Interviewer: A tyrosine juts from a helix beside the binding site on our target, glutathione peroxidase from Trypanosomatidae. Facing it is a 65-residue minibinder.

The target sequence is MGHPLLIMNVASLCGLTKSGYQAAAELYNTYHKEGFTVLAFPCNQFGAQEPGSEKDVAEMVCTRFKADFPIMEKVEVNGSGAHPLFLYLQEAKPGLLGTKAIKWNFTSFLIDGKGIPVARYSPGTGASTIEKDLKPLLKATNTTSKL

The starting binder is MSLLERIKRFLAGQAREPVVVREEDGRYYLTYRDRRDREMEWSFRVERDEDGEERIVSLRVEELR

How do we judge mutations to the binder?

Designer: Structures and binding effects alike are computed from models, not measured. Each trial is compared with the current lead, initially the starting binder.

Interviewer: Take Phe10Lys and Arg38Ile. Phe10 nestles among target Phe41, Met72, Glu73, Val75 and His83, while Arg38 meets target Pro70 and hydrogen-bonds to Asp68's backbone. Is binding tightened or loosened?

Designer: Greatly loosened, the prediction says. Lys10 retains only target Glu73, and Ile38 finds no lasting contact. A charged chain probably suits that largely hydrophobic pocket poorly, though either mutation could be responsible.

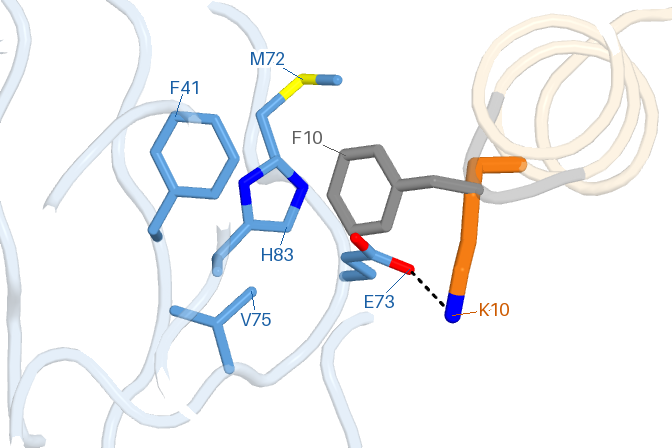
Phe10Lys, old side chain gray and new orange, with target Phe41, Met72, Glu73, Val75 and His83 in blue. Each close-up shows one of several predicted models, with close polar atoms joined by dashes; the text counts only contacts that most of the models share.

Interviewer: Are Met40Tyr and Glu63Tyr likely to reinforce the interaction? Met40 grazes target Pro70, and Glu63 grazes target Tyr28 and His32.

Designer: No, it is predicted to stay much as is. Tyr40 settles against target Pro70 as the binder's Arg38 leaves it, perhaps an even trade. Tyr63 only brushes target Thr37.

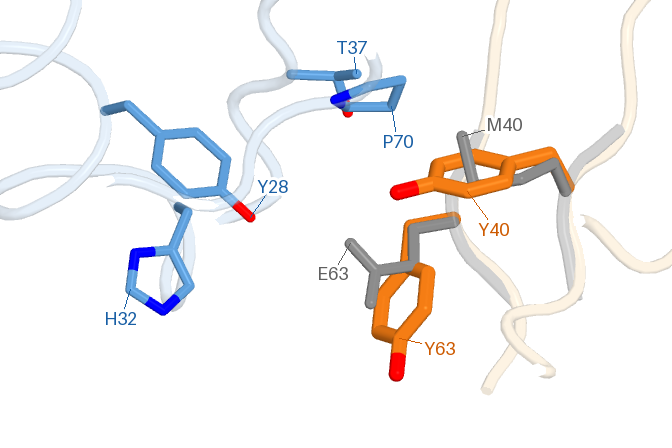
Met40Tyr and Glu63Tyr with target Tyr28, His32, Thr37 and Pro70.

Interviewer: The binder's Ile7 rests on target Pro84, and Val57 skims target Tyr88. Do Ile7Phe and Val57Ile raise, lower or preserve binding?

Designer: They raise predicted binding, giving a new lead. Phe7 spreads across target His83, Pro84 and Leu85, while Ile57 still skims Tyr88. The wider coverage may help, but neither mutation is tested alone.

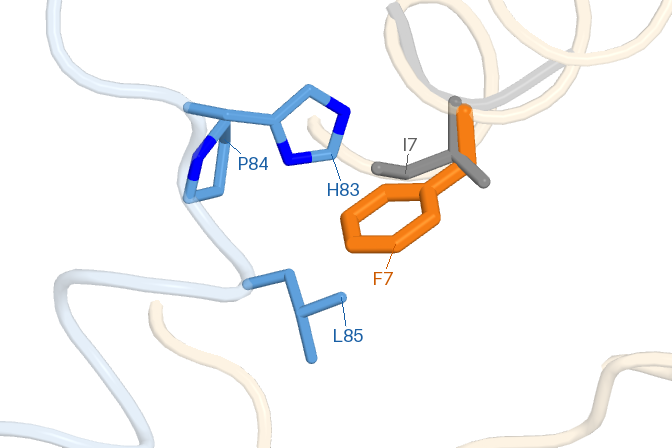
Ile7Phe with target His83, Pro84 and Leu85.

Interviewer: Next come Phe10Trp, in the pocket by target Phe41, and Glu62Ile. Glu62 lies against target Gly2 and hydrogen-bonds to His3. Tighter or looser?

Designer: Far looser, by the look of the model, which cannot place the binder reliably. Tryptophan may crowd the pocket, and an isoleucine side chain cannot hydrogen-bond.

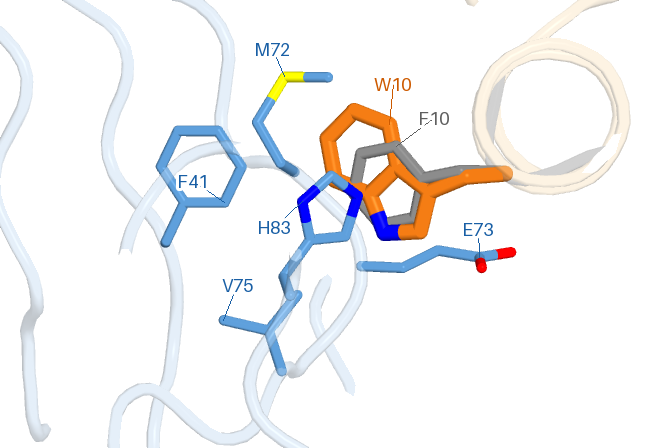
Phe10Trp, overlaid on the earlier pose, with target Phe41, Met72, Glu73, Val75 and His83.

Interviewer: Would Phe7Leu and Arg60Ile reinforce the interaction? Phe7 covers target His83, Pro84 and Leu85, and Arg60 leans on target Lys114.

Designer: Yes, likely reinforced, and this becomes the current lead. Leu7 merely brushes target His83, so the ring looks dispensable. Ile60 keeps the contact with target Lys114, possibly relieving repulsion between positive charges, and the binder's Ile56 regains target Pro84.

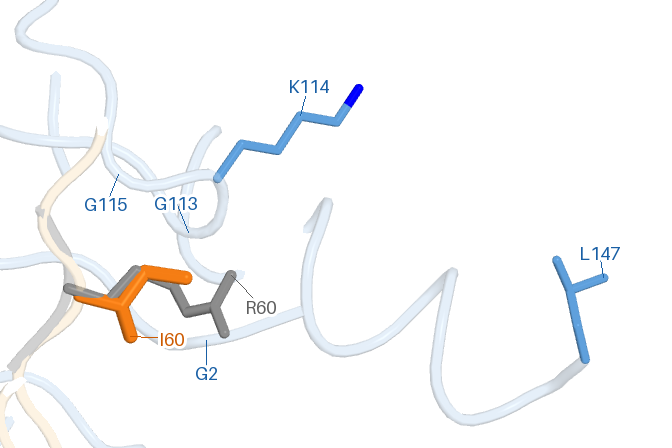
Arg60Ile with target Gly2, Gly113, Lys114 and Gly115.

Interviewer: What do Arg38Tyr and Val61Glu do to binding? Arg38 holds the backbone of target Asp68, and Val61 sits on target Leu5 and Leu39.

Designer: They lower it sharply in the prediction, leaving no dependable pose. Burying a charge against leucines is probably costly, though the arginine's loss may contribute.

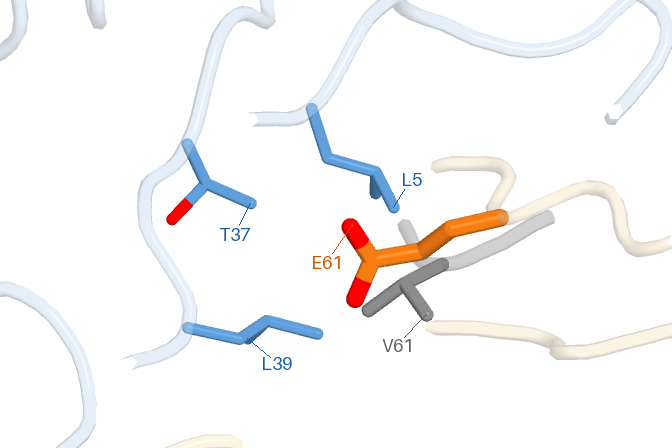
Val61Glu with target Leu5, Thr37 and Leu39.

Interviewer: Now Phe10Trp comes with Ile60Val, changing the residues by target Phe41 and Lys114 respectively. Is the hold tightened or loosened?

Designer: Much loosened, as modelled. Trp10 reaches the same pocket residues, but the binder's Trp42 loses target Phe41, and Val60 only grazes the target's Lys114 loop. The larger ring may displace its neighbour, although the valine shares suspicion.

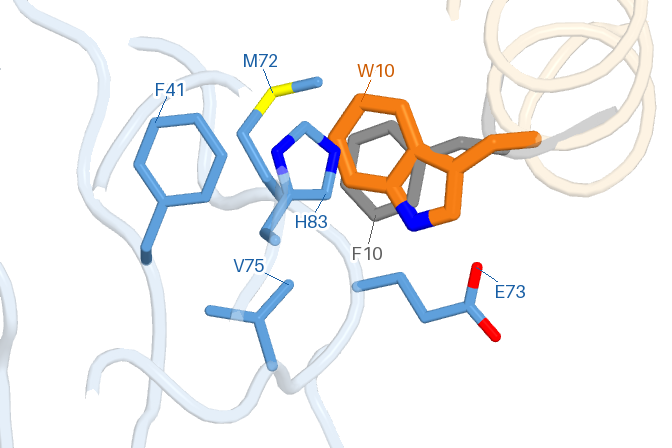
Phe10Trp with target Phe41, Met72, Glu73, Val75 and His83.

Interviewer: Ile60 touches target Lys114, and Val61 covers target Leu5 and Leu39. Are Ile60Leu and Val61Pro likely to strengthen things?

Designer: No, binding is likely badly undermined, and no credible pose emerges. Proline lacks a backbone amide hydrogen and may distort this binder strand.

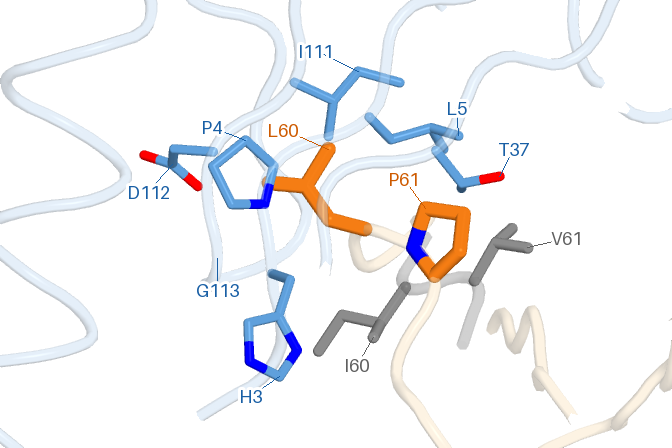
Ile60Leu and Val61Pro, overlaid on the earlier pose, near target His3, Leu5, Thr37 and Gly113.

Interviewer: Do Leu59Ile and Glu62Arg raise, lower or preserve binding? Leu59 touches target Leu85 and pairs backbones with Gly115, while Glu62 hydrogen-bonds to target His3.

Designer: They roughly preserve it, by prediction. Ile59 keeps its contacts and adds target Tyr88, while Arg62 touches only target Gly2. Either gain and loss cancel, or the histidine bonds matter little.

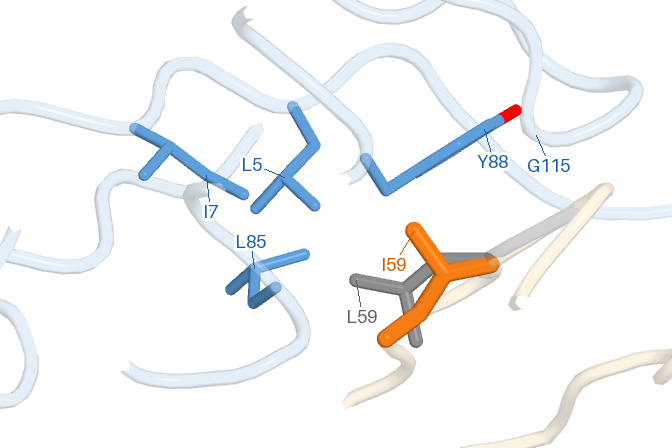
Leu59Ile with target Leu5, Ile7, Leu85, Tyr88 and Gly115.

Interviewer: Consider Gly13Asn and Val61Gln. Gly13 hardly reaches target Glu73, and Val61 lies on target Leu5 and Leu39. Tighter or looser?

Designer: Far looser, it seems, with no trustworthy modelled pose. Even uncharged, a polar side chain probably sits poorly on those leucines, though the asparagine is not tested separately.

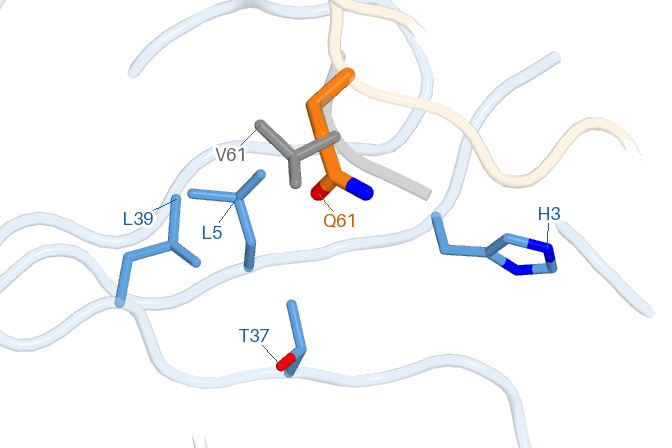
Val61Gln with target His3, Leu5, Thr37 and Leu39.

Interviewer: Leu3 and Arg6 both rest on target Pro84. Would Leu3Arg and Arg6Tyr reinforce the interaction?

Designer: No, the prediction leaves it about as is. Both keep target Pro84, and Tyr6 adds His83. This edge of the interface appears tolerant.

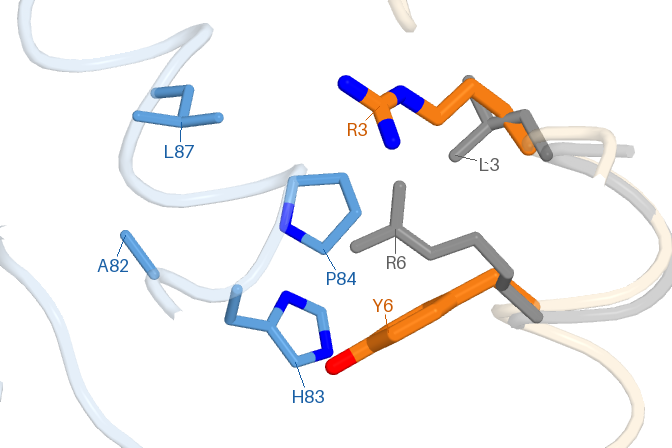
Leu3Arg and Arg6Tyr with target Ala82, His83, Pro84 and Leu87.

Interviewer: Which way do Leu11Met and Glu62Pro move binding? Leu11 brushes target Met72, and Glu62 hydrogen-bonds to target His3.

Designer: They lower predicted binding steeply, and the pose becomes uncertain. Since arginine is tolerated at 62, I suspect proline's effect on the backbone more than the lost glutamate.

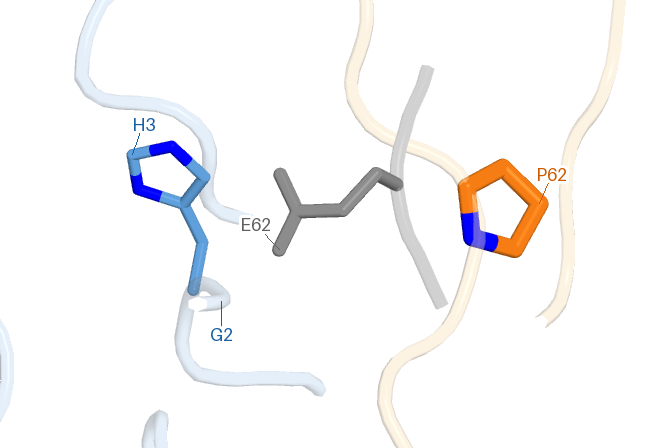
Glu62Pro with target Gly2 and His3.

Interviewer: With Gly13Arg and Leu59Phe, is binding tightened or loosened? Gly13 is just within reach of target Glu73, and Leu59 contacts target Leu85 and Gly115.

Designer: Tightened, by the look of the prediction, so both enter the current lead. Arg13 forms a salt bridge with target Glu73. Phe59 keeps the backbone bond and spans target Leu5, Ile7, Leu85 and Tyr88, plausibly filling a hydrophobic hollow. The binder's Arg38 also gains bonds to target Tyr28 and Asp68.

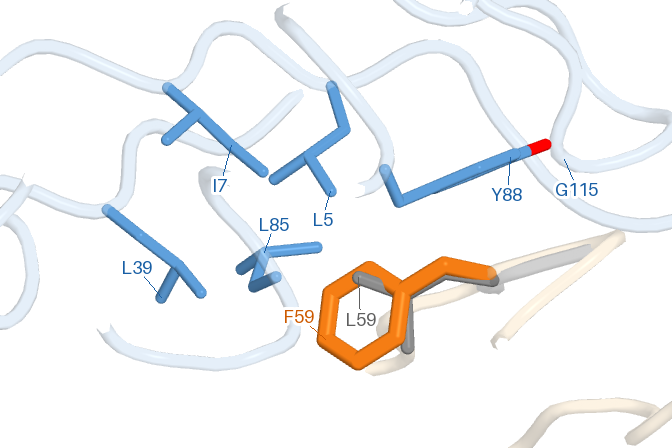
Leu59Phe with target Leu5, Ile7, Leu39, Leu85, Tyr88 and Gly115.

Interviewer: Are Arg13Asn and Ile57Trp likely to reinforce it? Arg13 pairs with target Glu73, and Ile57's backbone hydrogen-bonds to target Tyr88.

Designer: No, likely little changed. Asn13 touches target Glu73 without a salt bridge, and Trp57 lies on target Tyr88 and Ile116. The bridge may be dispensable, or the new packing compensates.

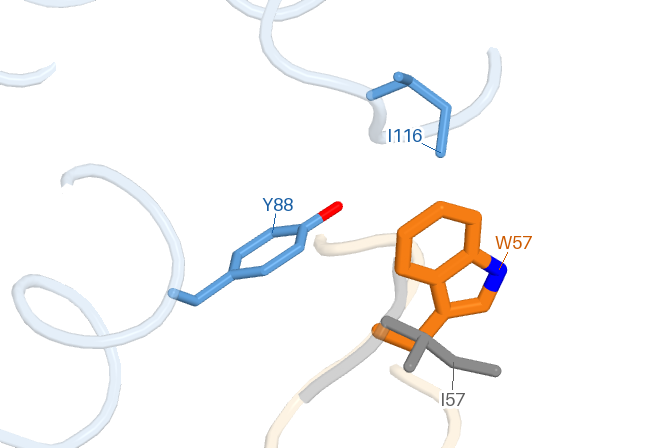
Ile57Trp with target Tyr88 and Ile116.

Interviewer: Arg35 touches target Lys55 and forms a salt bridge with Glu54, while Arg36 meets target Asp68. What do Arg35Gln and Arg36Lys do to binding?

Designer: They more or less preserve it in the model. Gln35 has no stable partner, and Lys36 stays on target Asp68. That loop's salt bridge probably contributes little.

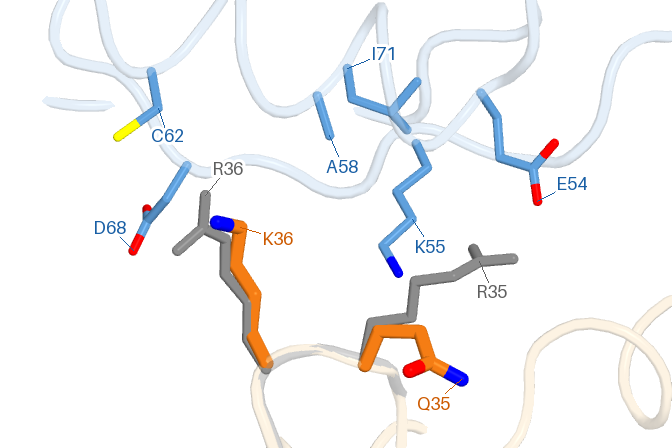
Arg35Gln and Arg36Lys with target Glu54, Lys55 and Asp68.

Interviewer: Leu7 brushes target His83, and Phe59 spans target Leu5, Ile7, Leu85 and Tyr88. Do Leu7Val and Phe59Leu tighten or loosen binding?

Designer: They loosen it, the prediction suggests. Val7 loses steady contact, and Leu59 keeps only target Leu85 and the backbone bond to Gly115. This supports the ring's value, though the valine may matter too.

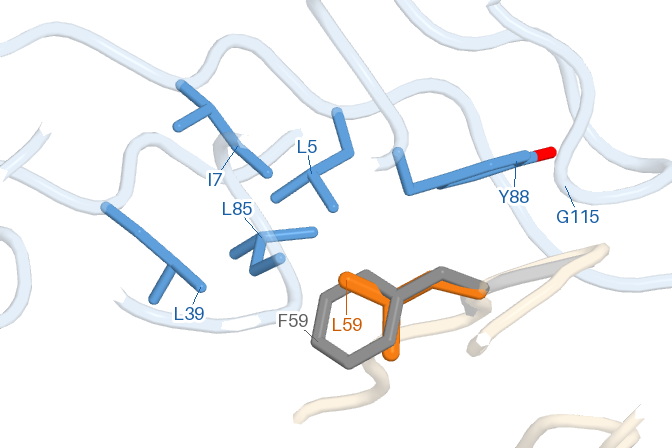
Phe59Leu with target Leu5, Ile7, Leu39, Leu85, Tyr88 and Gly115.

Interviewer: Which design is best overall?

Designer: The one carrying Ile7Leu, Gly13Arg, Val57Ile, Leu59Phe and Arg60Ile. It is predicted to bind far better than the start, with a confidently modelled interface.

Its sequence is MSLLERLKRFLARQAREPVVVREEDGRYYLTYRDRRDREMEWSFRVERDEDGEERIISFIVEELR

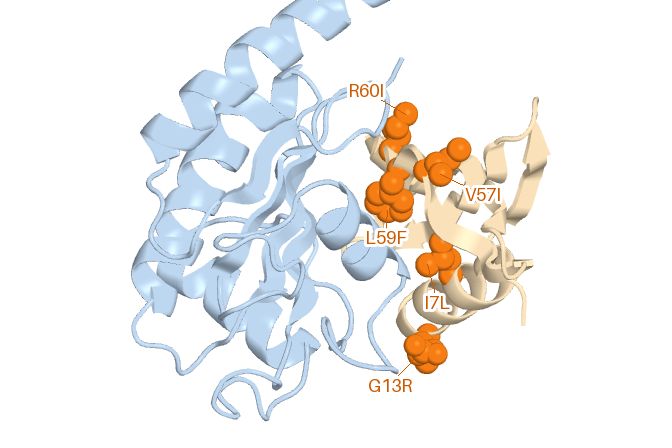
The final complex, target pale blue and binder pale orange, with side chains that differ from the start as orange spheres.

Interviewer: What does this target want from a binder?

Designer: The predictions favor hydrophobic anchors: Phe10 beside Trp42 at target Phe41 and Met72, Phe59 between target Leu5 and Tyr88, and Val61 on target Leu5 and Leu39. They also favor Ile60 by target Lys114 and an intact strand bonding to target Gly115. Binder positions 3, 6, 13, 35 and 36 seem more forgiving. With the caution that every trial pairs mutations, they argue against lysine or tryptophan at 10, polar side chains at 61, and proline at 61 or 62.